Mutating a helical minibinder against pimeloyl-ACP methyl ester carboxylesterase

The starting design is a 94-residue minibinder that lays its second, third and fourth helices against a mostly helical site on a Pseudonocardiaceae pimeloyl-ACP methyl ester carboxylesterase.

Target sequence: MSVQFACNGDIEIAYETFGSAPGRPLLLLHGAGAPMLGWPEAFCAALVERGFHVARCDNRDAGRSSRATRPYTVADMATDGSSVLDALHWPAAHIVGMSLGGMIGQVMSARHPDRVLSLTSMCSAPDASMWRTKISVLLRFLALNCRKPSGPDAAGERMVKLHQLVGSTGYPQDEDWIRRIGREAHAHRTDFAAARRQAAAARASGNRRAELSTITAPTLVLSGDADPLQPPRAGKATADAIPGARFVSYPGMGHDLPPALWPAIIDDIDDIATTRTGR

Starting binder: SYIEQQEEIKKRYKKVQKELEENKEKNPAHKELYESILLVFGDDPKDYEGAFEALQGFKIVLKEIIEEFKDDPEDYKIIKNIIKIISEKFGINN

Co-folded model of the target and the binder:
């Protein structure tokens, strides 16, 4: 599928789709610095096989999407998500977000409730200050992200190192795929200034718990109990703030999407997507 | 000459890298400090100018987030020490 673009004012959001109508619309939102390529094509295909019409997109300041010229908020990024739905002629969609993408999905669900059929918040938090964990991991994560790769091969190896640092300890990683995605993303990599703007937006969102209490969409909150950036207590806090949310913590899962867990994760996504609203 | 300048920078790069590794081994209580600097500094001597650019960026980010750690004095001190070392050992004064 070729890359397509949605417009939110002067911001263009790159996206790709998998499957077709009448599949149930589902939008994938990735974390800070991560391009849509971070959602594996095989994972998207598995969602299609489950009956979804899937879109993945590059957040503003990431991948092939516009680089912002002004500071922005997670709420602005939520409007970007709605703009992708508009471009696809989707009145609403199931929203699945990872890390920063989970925060975007939370704000979409609270502020654009008519656009959200269900929310899956993965490896995320309801409060910008809860992302912090062991200082040694945080510092190494930041250091890896500040280093500009000298070329595609170095970008591939950096992606492997990032997954080794924050990824799942209980499941094998697909290093060949990780290295390939690192190489492919290099041409459109998130630069230092862009990554800082995304991080600033996340920090400025503060404590969202009061806002999250207004969410009515069926909600699934997923955490990995081996996640060194967003520990399970951050996921539990997210679920506690959202009325009726289901909380799942996967043993051995880190801040990634290990292939061994895809069947269980997709089952849980499908389960929440078939849950009717309380009205 | 440009070539001689590049060789001198490369020698300085390797010397600093060796000193950081030695300090890491001698100071296990500060392991995270030296590991984070070594990771940003890198291990590719061909990219020594890129390493110093990355150290500047790392310092900038640390200065932006340090106040979020005011309630954890141990972590706050670690971040301050990294900022100080980057400024003093690498001449990065932003």
């Amino acid at each position: 599928m070729s890359v397509q673009f949605a417009c939110n004012g002067d911001i263009e959001i790159a996206y790709e789709t998998f499957g077709s109508a009448p599949g149930r619309p589902l939008l994938l939102l990735h974390g800070a610095g991560a391009p849509m390529l971070g959602w594996p094509e095989a994972f998207c295909a598995a969602l299609v096989e489950r009956g979804f019409h899937v879109a993945r997109c590059d957040n503003r300041d990431a991948g092939r999407s516009s680089r912002a010229t002004r500071p922005y908020t997670v709420a602005d990024m939520a409007t970007d998500g709605s703009s992708v739905l508009d471009a696809l002629h989707w009145p609403a969609a199931h929203i699945v977000g990872m890390s920063l993408g989970g925060m975007i999905g939370q704000v979409m669900s609270a502020r654009h409730p008519d656009r959200v059929l269900s929310l899956t918040s993965m490896c995320s938090a309801p409060d910008a200050s809860m992302w912090r964990t062991k200082i040694s991991v945080l510092l190494r994560f930041l250091a890896l992200n500040c280093r500009k790769p000298s070329g595609p091969d170095a970008a591939g190896e950096r992606m492997v190192k990032l997954h080794q640092l924050v990824g799942s300890t209980g499941y094998p990683q697909d290093e060949d795929w990780i290295r390939r995605i690192g190489r492919e993303a290099h041409a459109h990599r998130t630069d230092f200034a862009a990554a800082r703007r995304q991080a600033a937006a996340a920090r400025a969102s503060g404590n969202r718990r009061a806002e999250l209490s207004t969410i009515t969409a069926p909600t699934l909150v997923l955490s990995g109990d081996a996640d060194p950036l967003q520990p399970p207590r951050a996921g539990k806090a997210t679920a506690d703030a959202i009325p009726g949310a289901r909380f799942v913590s996967y043993p051995g899962m880190g801040h990634d999407l290990p292939p061994a867990l895809w069947p269980a994760i997709i089952d849980d996504i499908d389960d929440i997507a078939t849950t009717r609203t309380g009205r | 000459s440009y070539i001689e300048q590049q060789e001198e920078i490369k020698k300085r790069y390797k010397k600093v890298q060796k000193e950081l590794e030695e300090n890491k081994e001698k100071n296990p209580a500060h392991k995270e400090l030296y590991e984070s600097i070594l990771l940003v500094f890198g291990d590719d001597p061909k990219d020594y100018e890129g390493a110093f650019e990355a150290l500047q960026g790392f310092k900038i980010v640390l200065k932006e987030i340090i106040e979020e750690f005011k309630d954890d004095p141990e972590d706050y001190k670690i971040i301050k020490n990294i900022i100080k070392i980057i400024s003093e050992k690498f001449g990065i004064n932003n």

The binder's Leu39, Val40, Phe58, Val61, Phe69, Ile79 and Ile82 cover a largely nonpolar stretch from target Ile135 to Cys146. Binder Glu35 forms a salt bridge with target Arg140, and Glu64 pairs with target Arg196 and Arg203. All structures and effects on binding here come from computation, not measurement. Each mutant is built on and compared with the best design so far, the incumbent, and mutated positions always belong to the binder.

The first mutant, Glu64 to Asp with Glu67 to Asp, is expected to enhance affinity. Both mutations shorten a helix 3 side chain while preserving its charge. Asp64 keeps the salt bridge to target Arg196 but loses Arg203, and binder Ile60 replaces Val61 against Arg196. Position 67 has no lasting target contact either way. These contacts don't readily explain the gain, but both mutations carry forward.

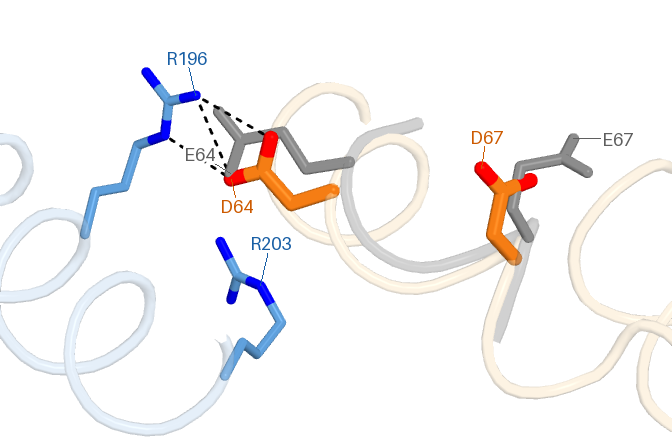
Glu64 to Asp and Glu67 to Asp with target Arg196 and Arg203, with old side chains in gray, new ones in orange and target residues in blue. The close-ups each come from a single predicted structure, whose polar contacts are dashed; only those that persist from model to model count as bonds in the text.

With Phe58 to Tyr and Val61 to Ile, predicted affinity increases. The ring at 58 still lies on target Leu142, Ala143 and Cys146, and position 61 still meets Leu142 and Phe192. Since the partners are the same, the slightly larger side chains may simply fill this hydrophobic patch better, though neither can be credited alone. This becomes the incumbent.

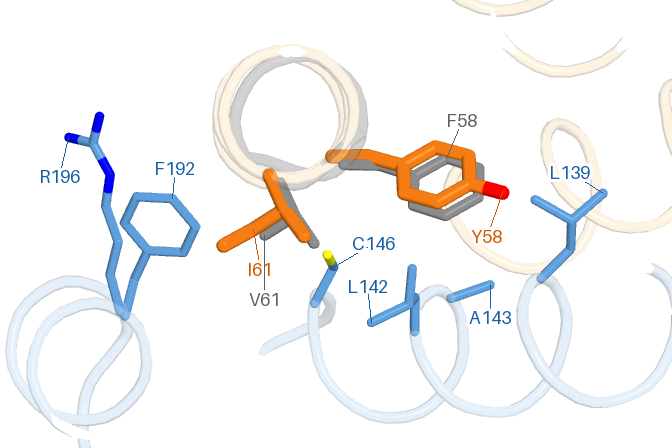
Phe58 to Tyr and Val61 to Ile with target Leu139, Leu142, Ala143, Cys146, Phe192 and Arg196.

Ala51 to Asn plus Leu62 to Ile sharply reduces predicted binding. Asn51 loses alanine's faint contact with target Arg147, while Ile62 settles on target Leu139, which leucine only grazed. Binder Leu39 leaves target Ala143. The contacts hardly account for so large a drop; Asn and Ile both favor helices less than the residues they replace, which may contribute.

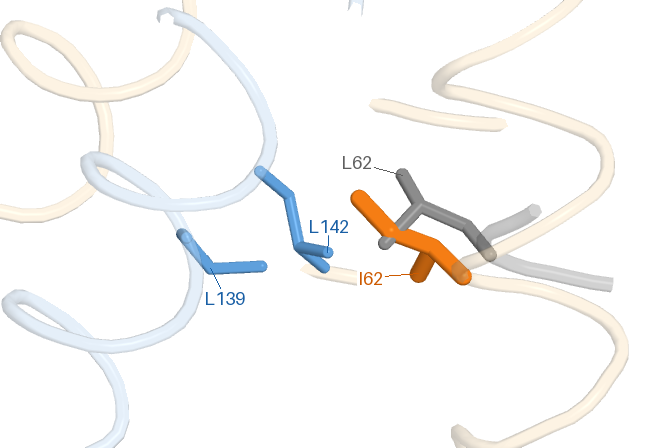
Leu62 to Ile with target Leu139 and Leu142.

Next come Ser36 to Phe, Leu39 to Phe and Gly57 to Ile, and predicted binding is essentially unchanged. Phe36 trades target Leu139 for Ala143 and Cys146, Phe39 trades Ala143 for Lys161, and Ile57 rests on Cys146 and Phe192, which glycine scarcely reached. However, binder Tyr58 loses Leu142 and Ile82 loses Leu139. The added bulk seems to redistribute packing without improving it, and the incumbent stays.

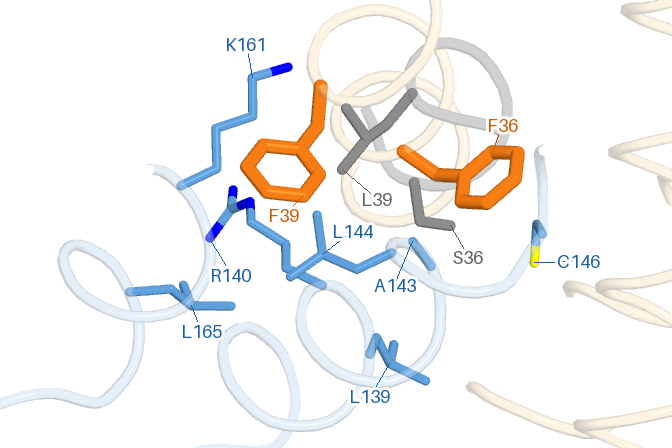
Leu39 to Phe and Ser36 to Phe with target Leu139, Arg140, Ala143, Leu144, Cys146, Lys161 and Leu165.

Combining Leu39 to Phe, Gly57 to Met and Tyr58 to His is expected to reduce affinity greatly. Met57 covers the same target residues that Ile57 did, and Phe39 holds Arg140 and Leu144. His58 hydrogen-bonds to the backbone of target Leu139 but gives up Cys146, and the salt bridges from binder Glu35 to Arg140 and Asp72 to Arg132 disappear. Since Phe39 was tolerated in the previous mutant, the smaller, more polar ring at 58 is a reasonable suspect.

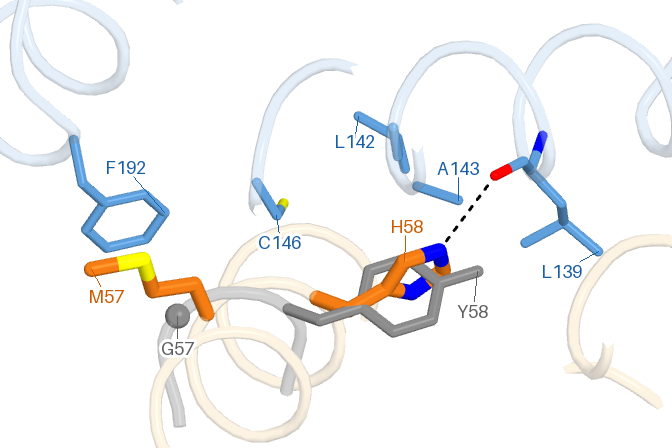
Tyr58 to His and Gly57 to Met with target Leu139, Leu142, Ala143, Cys146 and Phe192.

For Ser36 to Asp, Leu39 to Met and Ile61 to Leu, predicted affinity decreases steeply. The complex cannot be modelled reliably, so there are no new contacts to read. Ser36 sat on target Leu139, an uncomfortable place for a carboxylate. The other mutations reshape the side chains that covered target Ala143 and Leu144 (position 39) and Leu142 and Phe192 (position 61), and could also contribute.

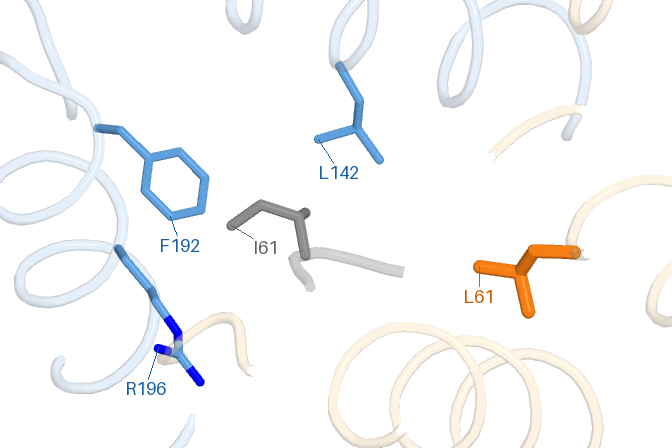
Ile61 to Leu, with the mutant laid onto the incumbent's pose, beside target Leu142, Phe192 and Arg196.

In helix 4, Asp75 to Val with Ile82 to Leu leaves predicted binding much reduced. Val75 touches target Ile135 just as the aspartate did, but Leu82 no longer holds target Leu139. Binder Ser36 also leaves Leu139, and Asp72 loses its salt bridge to Arg132. Side-chain shape may matter at 82, since leucine and isoleucine are equal in size.

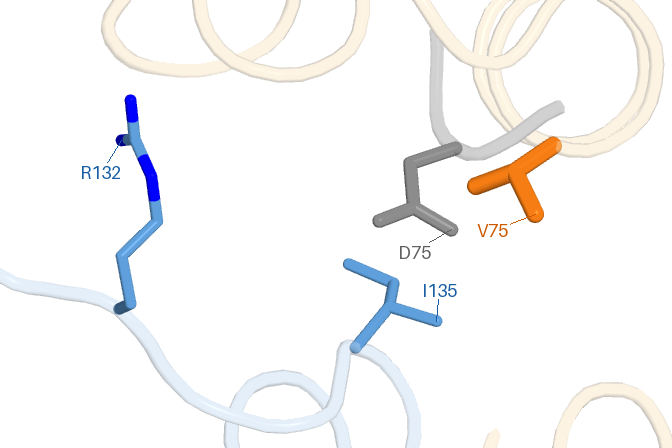
Asp75 to Val with target Arg132 and Ile135.

Predicted affinity decreases with Val40 to Asp, Ile61 to Trp and Ile65 to Val. Trp61 extends beyond target Leu142 and Phe192 to Asn145, Cys146 and Ala195, while Val65 remains marginal. Asp40 gains a salt bridge to target Arg140, but binder Glu35 loses its own, and Ser36 and Leu39 slip off Leu139 and Ala143. The broader footprint at 61 may not make up for the disturbance along helix 2.

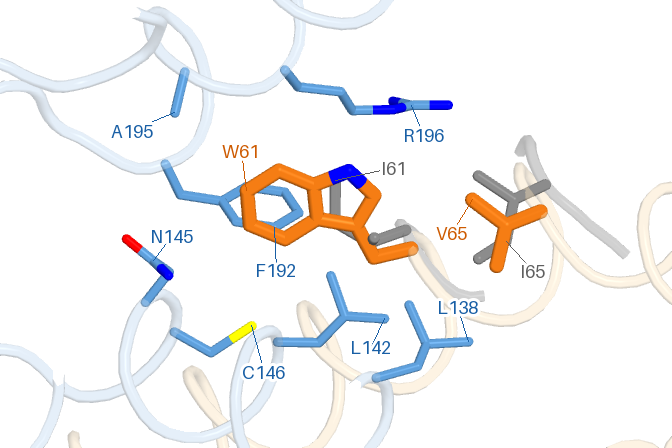
Ile61 to Trp and Ile65 to Val with target Leu138, Leu142, Asn145, Cys146, Phe192, Ala195 and Arg196.

Gly50 to Tyr together with Ile79 to Met leaves predicted binding about the same. Met79 takes over the contact with target Ile135. Tyr50 reaches target Lys148 and Ser150, and binder Asp43 and Asp47 pick up polar contacts with Lys161 and Ser150, while Leu39 loses Ala143. Such peripheral additions may be worth little in competition with water. Neither mutation is kept.

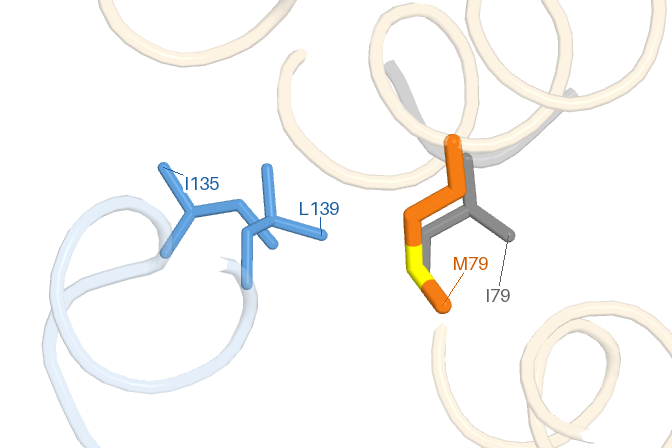
Ile79 to Met with target Ile135 and Leu139.

The pair Phe41 to His and Ile78 to Tyr is expected to reduce affinity substantially. Tyr78 stays on target Ile135, but position 41 loses its backbone hydrogen bond to target Arg147. Binder Ser36, Leu39 and Asp72 also lose Leu139, Ala143 and Arg132, respectively. Histidine has the same backbone groups as phenylalanine, so the lost bond suggests that the end of helix 2 has shifted.

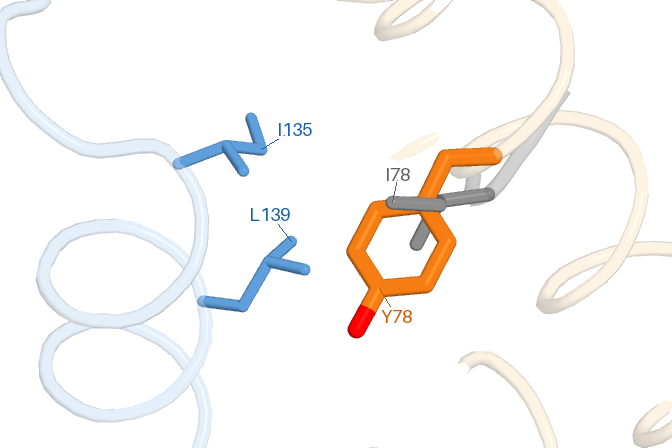
Ile78 to Tyr with target Ile135 and Leu139.

With Tyr58 to Gln and Ile79 to Asn, predicted affinity falls a long way, and no dependable binding geometry emerges. Tyr58 covered target Leu142, Ala143 and Cys146, and Ile79 covered Ile135. Both become polar amides, which probably pay a price for shedding water against these nonpolar surfaces.

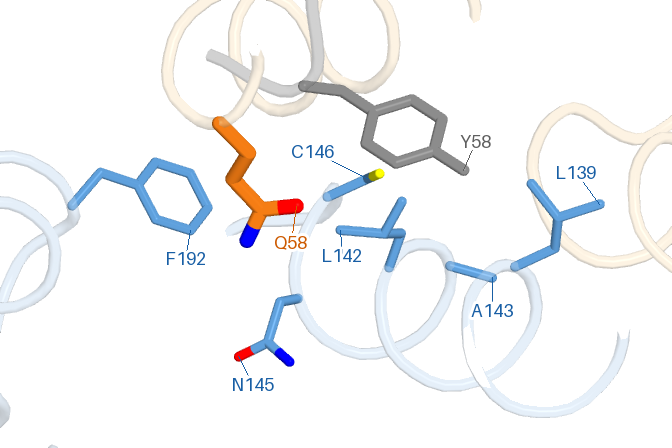
Tyr58 to Gln with target Leu139, Leu142, Ala143, Asn145, Cys146 and Phe192.

The mutant with Lys26 to Asp, Gly57 to Arg and Lys77 to Glu has improved predicted binding. Arg57 packs against target Cys146 and Phe192 and hydrogen-bonds to the Cys146 backbone, a bond that Ile57 and Met57 lacked. Binder Glu32 takes over the Arg140 salt bridge from Glu35 and replaces Ser36 on Leu139. Positions 26 and 77 make no stable target contact, but their charge reversals could suit this arginine-rich site, so Arg57 may not be the whole explanation. All three mutations join the incumbent.

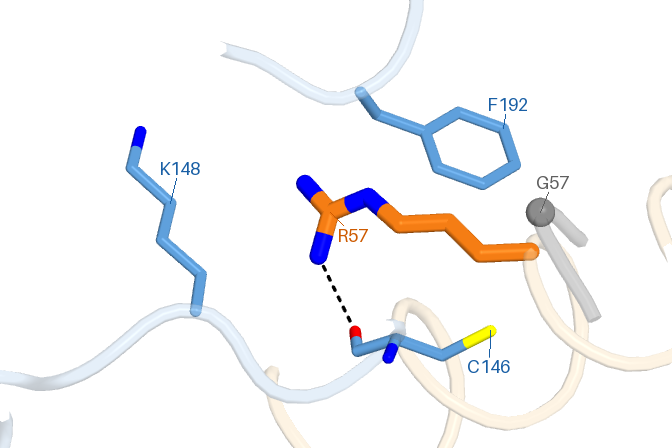
Gly57 to Arg with target Cys146, Lys148 and Phe192.

Ser36 to Glu with Tyr58 to Val greatly reduces predicted binding. Glu36 forms a salt bridge with target Arg140, but binder Glu32 loses that bridge and its contact with Leu139. Val58 keeps target Leu142 and Cys146, yet loses Ala143 and the hydrogen bond that Tyr58 makes to the Leu139 backbone in the incumbent. Valine is probably too small to replace the ring.

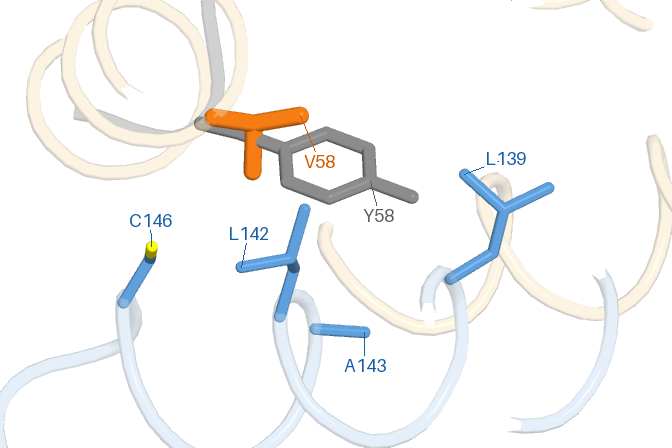
Tyr58 to Val with target Leu139, Leu142, Ala143 and Cys146.

Predicted affinity decreases sharply with Ser36 to Asp and Arg57 to Phe, and the binder's placement is too uncertain to assign contacts. A phenylalanine side chain cannot reproduce a hydrogen bond to target Cys146. Asp36 also appeared in an earlier mutant that could not be placed, which suggests, without isolating the cause, that a carboxylate is unwelcome near target Leu139 and Ala143.

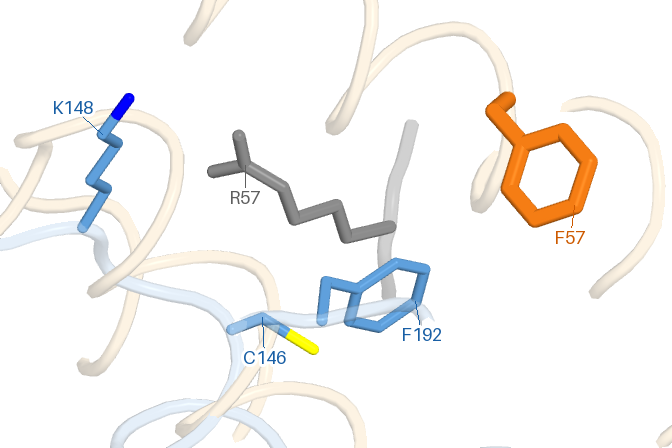
Arg57 to Phe, with the mutant laid onto the incumbent's pose, beside target Cys146, Lys148 and Phe192.

Glu32 to Asp, Leu39 to Glu and Phe69 to Ser together are expected to reduce affinity. The shorter Asp32 keeps target Ser136 but loses Leu139 and the Arg140 salt bridge. Glu39 lies on nonpolar Ala143 and Leu144 without pairing with Arg140 or Lys161, and Ser69 no longer covers Ile135 and Leu138. Any of these could explain the decline.

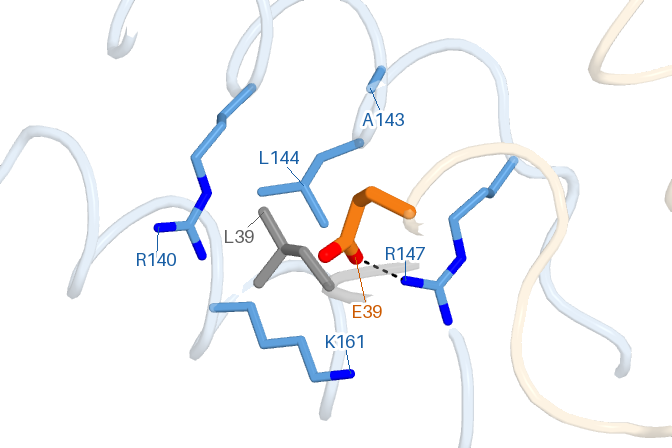
Leu39 to Glu with target Arg140, Ala143, Leu144, Arg147 and Lys161.

The best design overall therefore carries Lys26 to Asp, Gly57 to Arg, Phe58 to Tyr, Val61 to Ile, Glu64 to Asp, Glu67 to Asp and Lys77 to Glu. Its interface is modelled with confidence, and its predicted binding is greatly improved over the start.

Final binder: SYIEQQEEIKKRYKKVQKELEENKEDNPAHKELYESILLVFGDDPKDYEGAFEALQRYKIILKDIIDEFKDDPEDYEIIKNIIKIISEKFGINN

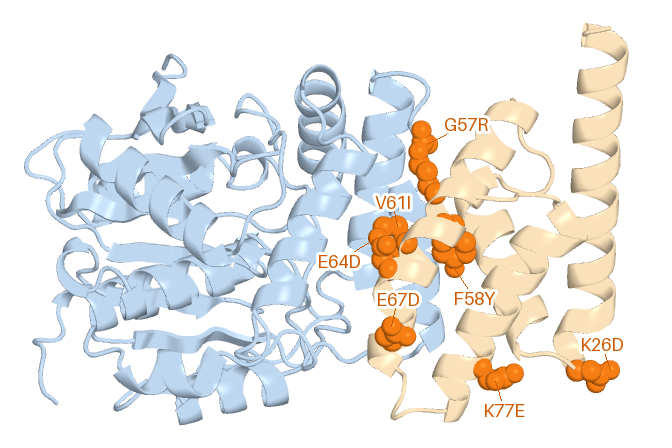
The final complex, with the target in pale blue, the binder in pale orange and side chains that differ from the start as orange spheres.

For this target, the predictions favor a closely fitted hydrophobic center with charged partners around it. On the binder, that means a large aromatic such as Tyr58 over target Leu142, Ala143 and Cys146, Ile61 against Leu142 and Phe192, and Arg57 combining packing with a hydrogen bond to the Cys146 backbone. Nonpolar Leu39, Val40, Phe69 and Ile82 cover the rest of the stretch from target Ile135 to Leu144. At the rim, binder Glu32, Asp64 and Asp72 pair with target Arg140, Arg196 and Arg132.

The predictions disfavor mutants with a small or more polar residue at 58, an acid at 36, or polar replacements at 39, 40, 69 or 79, and extra bulk that displaces existing packing brings no expected gain. Because the mutations always came in groups, these are patterns across mutants, and no single substitution's effect is established.